Q: The target is a pseudouridine synthase from Mycoplasmatota, possibly a single domain of it, and the binder is an 81-residue minibinder.

Target sequence: MAQIRIEKFIADLTGLSRNEVKAKLKKKAIKVNGIVLSKLIKIDPESDYVEVDNVVVKYEKFQYYMFNKPANFVCANSDPNEATIFDIVGLPNKKFFSFGRLDKDTEGLLILSNDGEMCHKLLSPKNHIPKKYYVKVDKKINSDVLLNNRPIKISDDFIVSKYELEPIDEKSCFLTIYEGKFHQVKRMFGAFGISVLYLKRVQFGNLKLDNSLKLGEIRKLSELEVELLRNEEKQA

Starting design: GRDWKAFLKELFAGNPALRVAATHVMARARKGKATEREVREVFAQLRREGTPRQIREFRALLAEELERSGMTRELAALDEQ

Co-folded model of the target and the binder:
Amino acid sequence: MAQIRIEKFIADLTGLSRNEVKAKLKKKAIKVNGIVLSKLIKIDPESDYVEVDNVVVKYEKFQYYMFNKPANFVCANSDPNEATIFDIVGLPNKKFFSFGRLDKDTEGLLILSNDGEMCHKLLSPKNHIPKKYYVKVDKKINSDVLLNNRPIKISDDFIVSKYELEPIDEKSCFLTIYEGKFHQVKRMFGAFGISVLYLKRVQFGNLKLDNSLKLGEIRKLSELEVELLRNEEKQA
Amino acid sequence: GRDWKAFLKELFAGNPALRVAATHVMARARKGKATEREVREVFAQLRREGTPRQIREFRALLAEELERSGMTRELAALDEQ
């Protein structure tokens, strides 16, 4: 762990400017490991205990957020022509990114984080992490292939051999897939002349979309929820 | 222009639903693709959930963009709001 200048550490975690941190130093309002600090030093974020105005500055190396993605936003950090998910969330797009992508017109569960190692491992195609969608379609889901979860060819080079379709009514279902091929859900129904009208991801691995989280809202994952993601990473 | 995304993020900081709707309509307007219906719908939502300042500020921003994009029918629909 590299040492960091204490004024940067405090500014990054409290929202104070560097000048405000220097003012706090002059007022003897900064403690490191219980000792009032008299001049700027470098600290180790993982081992040093920093207080400002007797309030602990808590170090969190990684943060993980659940985002209920609305339609009409691309999963990109920036885009010259399209509105992006980072245009509507309050996270810095230099540090945060999405764990994978949902199509522009797809809603639902997306994880936002600064943890690139976890992202890379979870998105590896060999991990086959289940992704569950709520789907509304334009025609009755009456295909024996779909209803019996039989293999579906979606491109010249790919057959979806494992998925679970759970009918809700004639034109809606839950669908669990184990890949992330381009427009996969739409192409699975498209093989039978059925168009997807509405698509919402409701589950990623064992992590479920929070029912109280409104479209466009984010919240921090609990420790339990982060552990659900780590268990998917380990089992891969 | 370029700061309109940051402006809307701040203007609607307390209302993610309005921020989503306003950002979508502005992005559509900048591409010359906003519709009269989209203009009416976002202002219906603004009247239900927004403040007078949010309505005034967004109206001004959207009007400027609709005019710049030559969207005269959509600008007329905005003027009715």
């Amino acid at each position: 762990m590299a040492q960091i200048r204490i004024e940067k550490f405090i500014a990054d975690l409290t929202g104070l400017s560097r000048n405000e941190v220097k003012a706090k130093l002059k007022k003897k309002a900064i403690k490191v490991n219980g000792i009032v600090l008299s001049k700027l030093i470098k600290i180790d974020p993982e081992s040093d205990y920093v207080e400002v105005d007797n309030v602990v500055v808590k170090y969190e190396k990684f943060q993980y957020y659940m985002f209920n993605k609305p339609a009409n936003f691309v999963c990109a950090n920036s885009d010259p022509n399209e509105a992006t998910i980072f245009d509507i969330v309050g996270l810095p797009n230099k540090k945060f990114f999405s764990f994978g992508r949902l199509d522009k017109d797809t809603e639902g569960l997306l994880i936002l984080s600064n943890d690139g190692e976890m992202c890379h491992k979870l998105l590896s195609p060999k991990n086959h992490i289940p992704k569950k969608y709520y789907v509304k379609v334009d025609k009755k889901i009456n295909s024996d292939v779909l209803l019996n979860n039989r293999p579906i060819k979606i491109s010249d080079d790919f057959i979806v051999s494992k998925y679970e379709l759970e009918p809700i009514d004639e034109k809606s279902c839950f669908l669990t897939i184990y890949e992330g091929k381009f427009h996969q859900v739409k192409r699975m129904f498209g093989a039978f002349g059925i168009s997807v009208l509405y698509l919402k991801r409701v589950q990623f691995g064992n992590l479920k979309l929070d029912n109280s989280l409104k479209l466009g809202e984010i919240r921090k994952l609990s420790e339990l929820e982060v552990e659900l993601l780590r268990n998917e990473e380990k089992q891969a | 222009g370029r700061d309109w995304k940051a402006f809307l993020k701040e203007l609607f900081a307390g209302n993610p639903a309005l921020r989503v709707a306003a950002t979508h309509v502005m992005a559509r307007a900048r591409k010359g693709k906003a519709t009269e219906r989209e203009v009416r719908e976002v202002f219906a939502q603004l009247r239900r959930e927004g403040t007078p300042r949010q309505i005034r500020e967004f109206r001004a921003l959207l009007a400027e963009e609709l005019e710049r994009s030559g969207m005269t029918r959509e600008l007329a629909a905005l003027d009715e709001q």

How does the binder sit?

A: All structures and outcomes here come from prediction, not measurement, so real binding may differ. The binder engages the target with its first two helices. On helix 1, K5 forms a salt bridge with target D87 and hydrogen bonds to the backbone of target D79 and E82, while K9 bonds to the backbone of target F86 and V89.

On helix 2, V20 and T23 cover a hydrophobic patch made of target P70, F73 and I88. Binder R19 bonds to the backbone of that I88, P16 touches target E217, H24 meets target N72, and K31 pairs with target E82.

Q: What does V to S at position 20 of the binder do?

A: Predicted affinity is much lower. The valine nestles against target P70, F73 and I88, whereas with serine the binder has no reliable placement. A small polar side chain probably covers this nonpolar patch poorly.

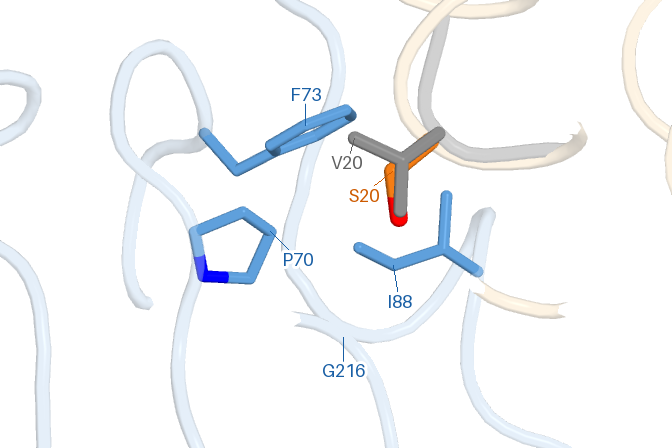
V to S at position 20 beside target P70, F73, I88 and G216, with the old side chain gray, the new one orange and target residues blue. Throughout, dashed lines are the polar contacts of just the one model drawn; the text goes by what most predictions agree on, which may be fewer bonds.

Q: And I to R at position 55?

A: It is predicted to be neutral. This position lies on helix 4, where neither residue keeps contact with the target, so the starting design remains the running best.

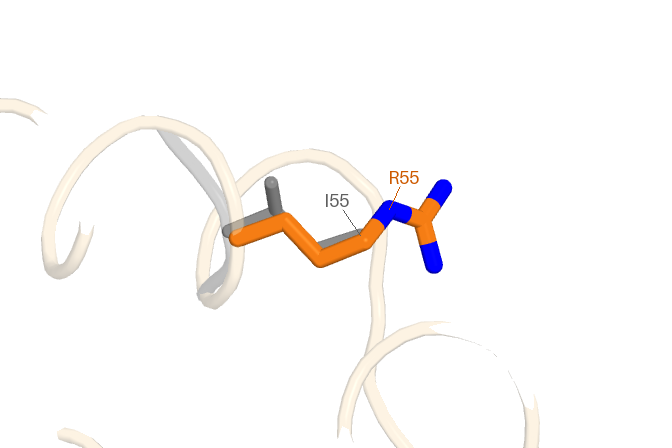
I to R at position 55, with no target residue close enough to draw.

Q: How does H to L at position 24 fare?

A: Predicted affinity is about the same. On helix 2, leucine keeps the histidine's contact with target N72 and also reaches F73. Leucine suits an aromatic neighbor, but the added contact brings no clear gain.

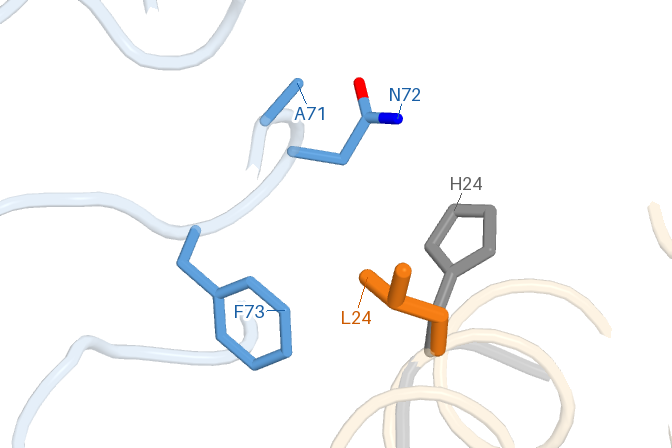
H to L at position 24, with target A71, N72 and F73.

Q: What about A to D at position 27?

A: That is computed to be unfavorable. The alanine, on helix 2, only grazes target A83. Aspartate rests against A83 but brings its negative charge near target E82, and repulsion is a likely cause.

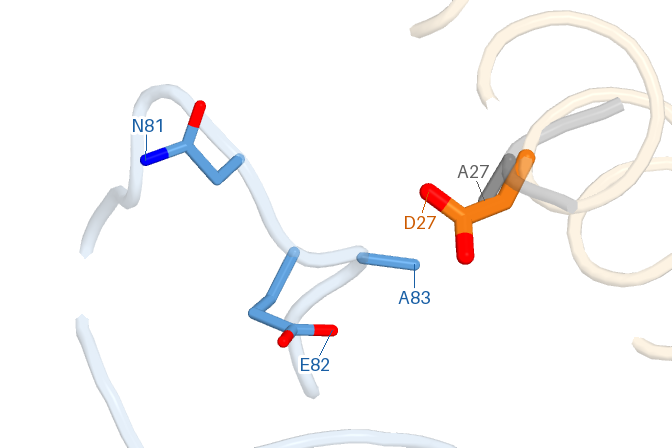
A to D at position 27, with target N81, E82 and A83.

Q: Does D to A at the binder's position 79 matter?

A: The replacement is predicted to be neutral. It removes a charge from helix 5, at a position with no lasting target contact before or after.

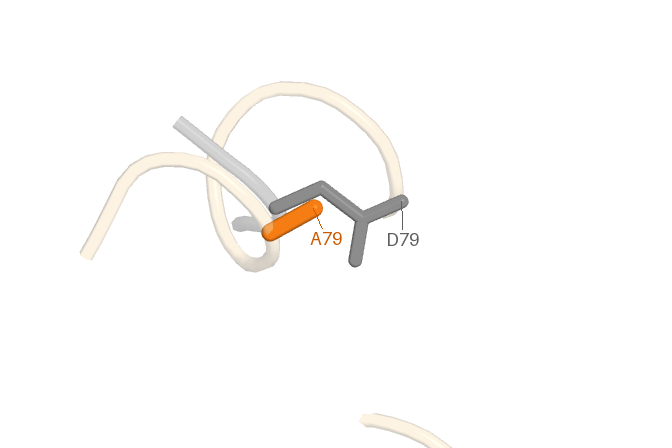
D to A at position 79, with no target residue within drawing range.

Q: What happens with K to P at position 31?

A: Predicted affinity is lower. The lysine forms a salt bridge with target E82, although it also lies near the positive target K104. With proline, the complex has no dependable arrangement. Proline cannot form the bridge and may also distort helix 2.

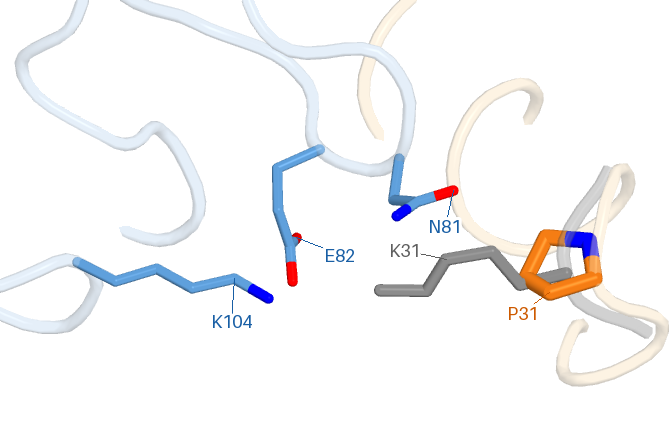
K to P at position 31, laid onto the earlier design's pose, with target N81, E82 and K104.

Q: And A to R at position 27?

A: It is predicted to be strongly deleterious. Where alanine just brushes target A83, arginine leaves the binder's placement uncertain. Since aspartate also loses ground here, limited room may matter as well as charge.

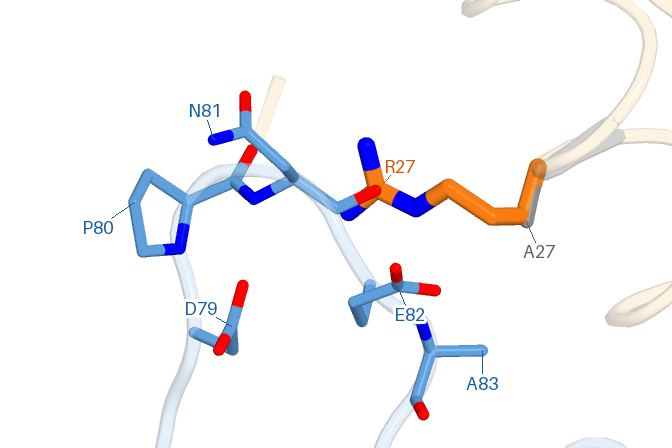
A to R at position 27, laid onto the earlier design's pose, with target D79 through A83.

Q: What comes of V to L at position 20?

A: The result is computed to be unfavorable. Leucine still touches target P70 and F73 but trades I88 for L215. Binder K9 also stops resting against target D87, and binder P16 leaves target E217. The longer side chain seems to disturb the fit, so being hydrophobic is apparently not enough.

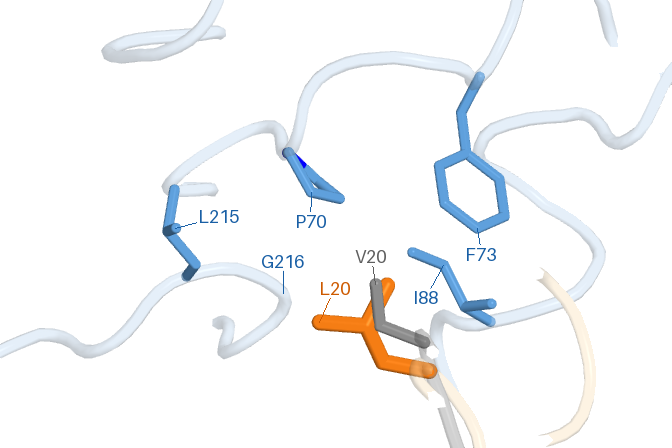
V to L at position 20, with target P70, F73, I88, L215 and G216.

Q: And V to A at the same position?

A: Predicted affinity is far lower. No convincing pose remains to replace the one with valine against target P70, F73 and I88. Taken with serine and leucine, this suggests that the patch needs nonpolar bulk of about valine's size and shape.

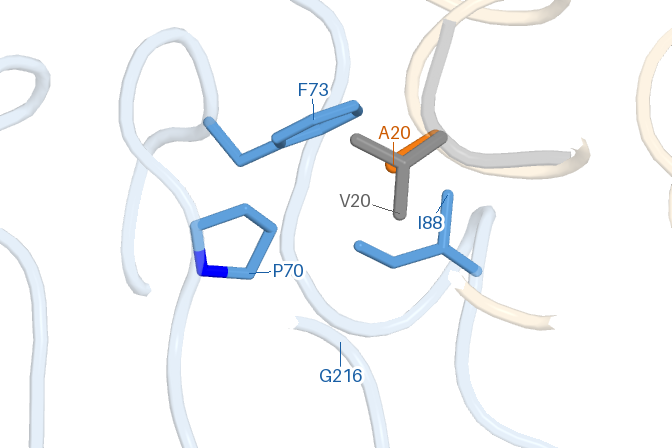
V to A at position 20, with target P70, F73, I88 and G216.

Q: What does A to S at position 17 do?

A: Predicted affinity is essentially unchanged. Although this position is on helix 2, neither side chain engages the target consistently, so the added hydroxyl has no steady partner there.

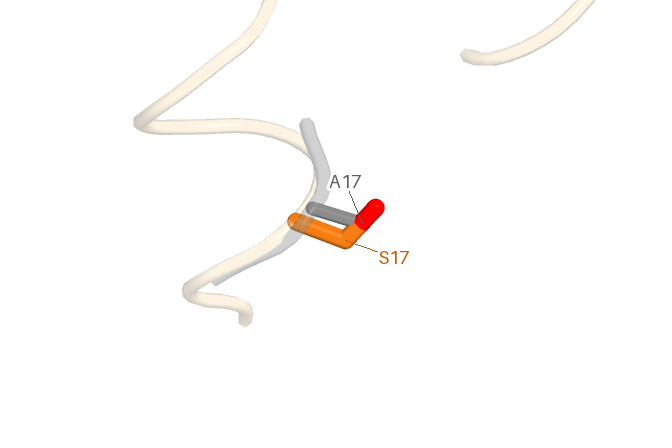
A to S at position 17, with no target residue near enough to show.

Q: How about K to E at position 31?

A: It is predicted to be deleterious. The salt bridge with target E82 gives way to neighboring negative charges. As proline also fares worse, the lysine's attraction to E82 probably outweighs any repulsion from target K104.

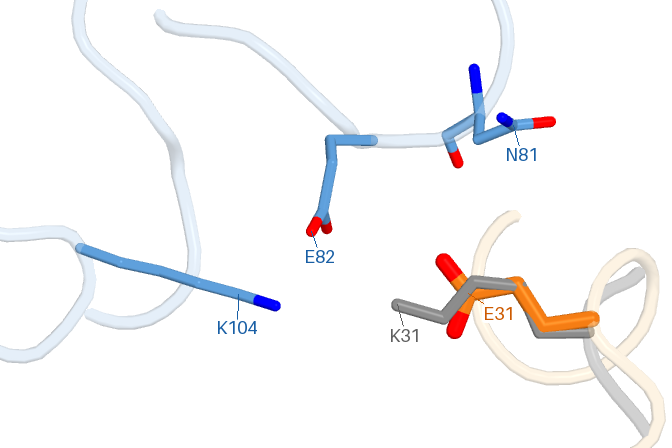
K to E at position 31, with target N81, E82 and K104.

Q: What about K to R at position 9?

A: Predicted affinity is much higher, and this design becomes the running best. The lysine on helix 1 touches target D87 and bonds to the backbone of F86 and V89, yet arginine holds no steady target contact.

Instead, the binder shifts. Its K5 gives up the salt bridge with target D87 and the backbone bonds to target D79 and E82, and bonds to the backbone of target F86. Binder P16 meets target K214, and binder R19 gains a bond to the backbone of target G216. The benefit seems to come from this new seating, though the contacts do not explain why arginine promotes it.

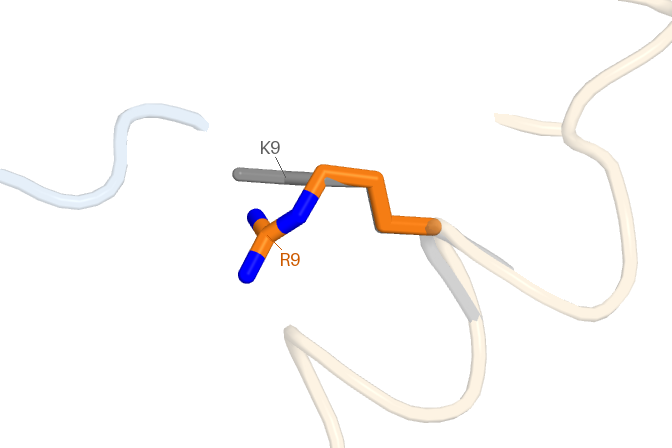
K to R at position 9, with the old binder laid onto the new pose and no target residue close enough to draw.

Q: With R9 carried forward, what does A to D at position 27 do?

A: It is computed to be highly unfavorable. Alanine now fits against target A83 and D87. Aspartate keeps only A83 and approaches the like charge of target E82. The binder moves, losing the links from its K5, P16 and R19 to target F86, K214 and G216, respectively. Its K5 pairs with target D87 again and its P16 returns to target E217, recalling the starting pose.

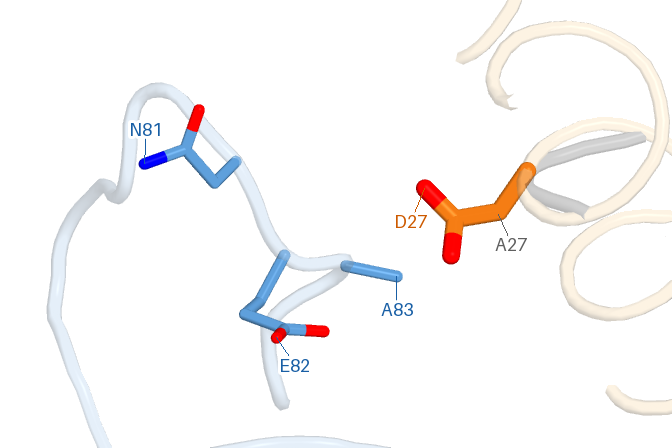
A to D at position 27, with the old binder laid onto the new pose, beside target N81, E82 and A83.

Q: And K to S at position 33?

A: Predicted affinity is much lower. In the running best, this loop lysine lies along target N81 and hydrogen bonds to it. Serine, probably too short, makes no lasting contact. The pose shifts and the same links to target F86, K214 and G216 disappear, while binder K5 and R9 engage target D87.

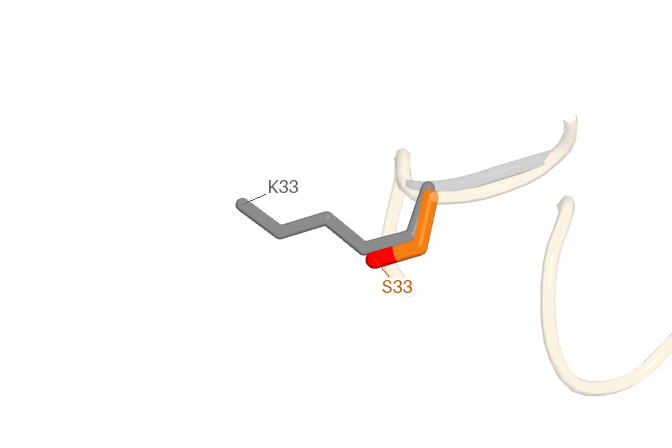
K to S at position 33, with the old binder laid onto the new pose and no target residue in drawing range.

Q: What about K to E there?

A: This is predicted to be strongly deleterious too. Glutamate also fails to hold target N81, and the binder slides much as it does with serine. Both results suggest that lysine's reach and its hydrogen-donating tip help secure the seating.

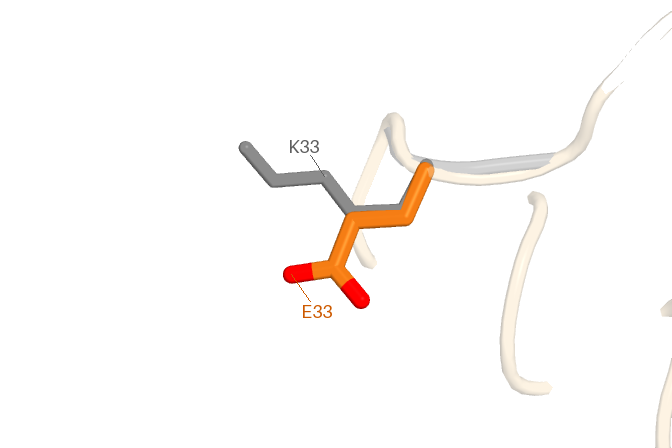
K to E at position 33, with the old binder laid onto the new pose and no target residue near enough to show.

Q: How does M to Q at position 26 fare?

A: It is predicted to be beneficial, and the design becomes the running best, carrying both R9 and Q26. Neither methionine nor the more polar glutamine steadily touches the target from this spot on helix 2, so the contacts leave the gain unexplained.

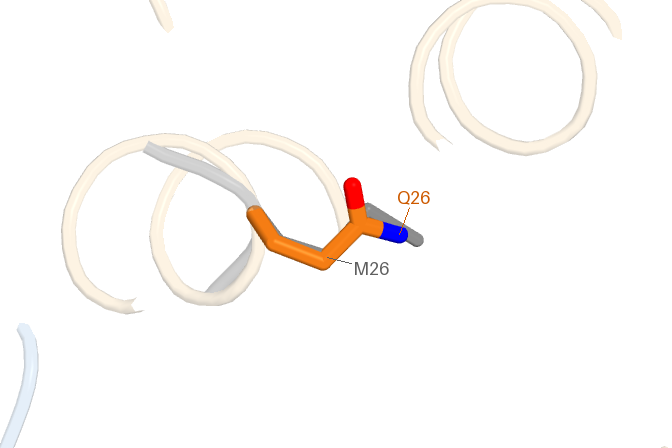
M to Q at position 26, with no target residue close enough to draw.

Q: What follows from T to K at position 23?

A: Predicted affinity is far lower. Threonine sits against target F73 and I88. Lysine keeps I88 and bonds to its backbone but loses F73. Binder R19 swaps its bond to target G216 for a salt bridge with target E217, while binder A27 and K31 lose their close fit against target A83 and E82. A long, charged side chain probably suits this hydrophobic patch poorly, despite the new polar contacts.

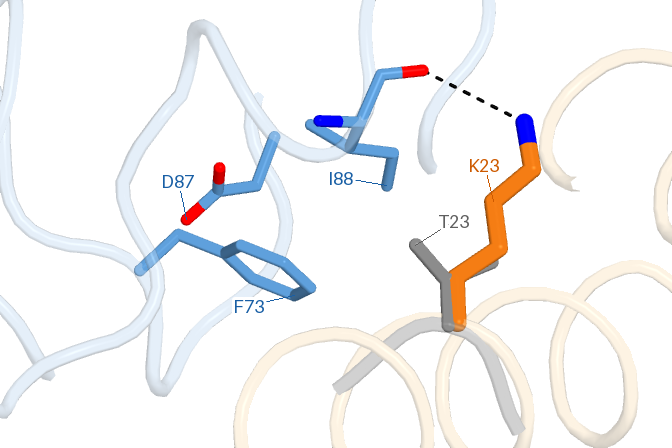
T to K at position 23, with target F73, D87 and I88.

Q: And R to V at position 19?

A: That is computed to be very unfavorable. Arginine hydrogen bonds to the backbone of target I88 and G216, while valine, with no donor in its side chain, merely touches I88. The binder shifts, and its W4, K5 and P16 lose their links to target D87, F86 and K214, respectively, although its K5 and R9 form new bonds with target D87. The arginine likely serves as an anchor.

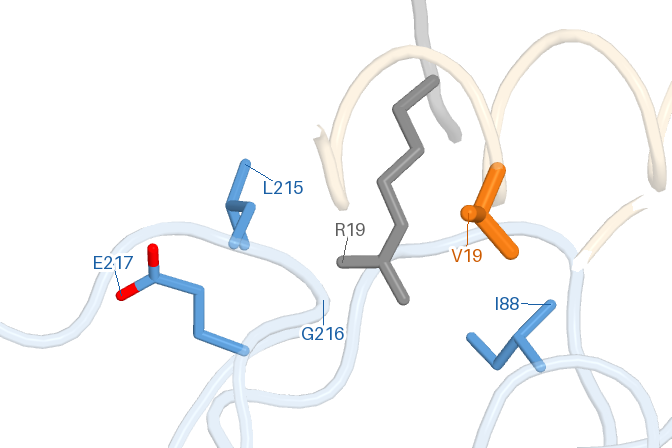
R to V at position 19, with target I88, L215, G216 and E217.

Q: Which design is best overall?

A: It is the one with K to R at position 9 and M to Q at position 26. Its predicted affinity is much higher than that of the starting design, and its interface is modelled with confidence.

Final design: GRDWKAFLRELFAGNPALRVAATHVQARARKGKATEREVREVFAQLRREGTPRQIREFRALLAEELERSGMTRELAALDEQ

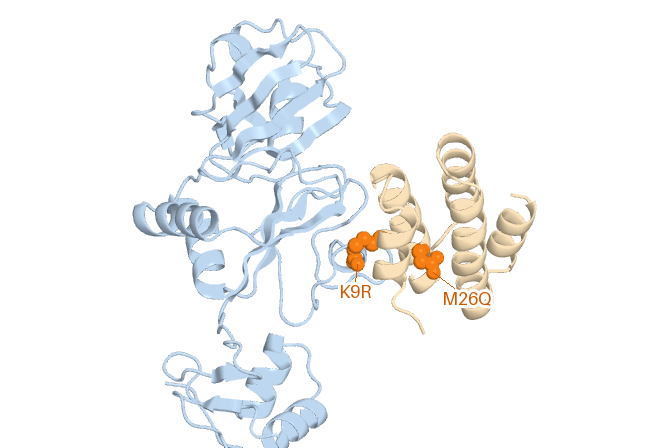
The whole final complex, with the target pale blue, the binder pale orange and the side chains that differ from the start as orange spheres.

Q: What does this target want from a binder?

A: The predictions favor compact side chains on helix 2 over the target's hydrophobic patch: V20 against target P70 and L215, and T23 against target F73 and I88. Binder position 27 favors a small, uncharged residue beside target A83 and D87.

Around these, they favor long, positive hydrogen-bond donors. Binder R19 holds the backbone of target I88 and G216, and K33 holds target N81. Binder K31, favored in the starting pose, now forms a salt bridge with target D87 and bonds to the backbone of target D79 and E82. Binder W4, K5, P16 and R28 also contribute contacts, though none is varied here. R9 and Q26 are favored without steady contacts of their own, while the replacements at 17, 24, 55 and 79 make little difference.

The predictions argue against acidic residues at binder positions 27, 31 and 33, long charged ones at 23 and 27, proline at 31, shortening R19 or K33, and making V20 either smaller or larger.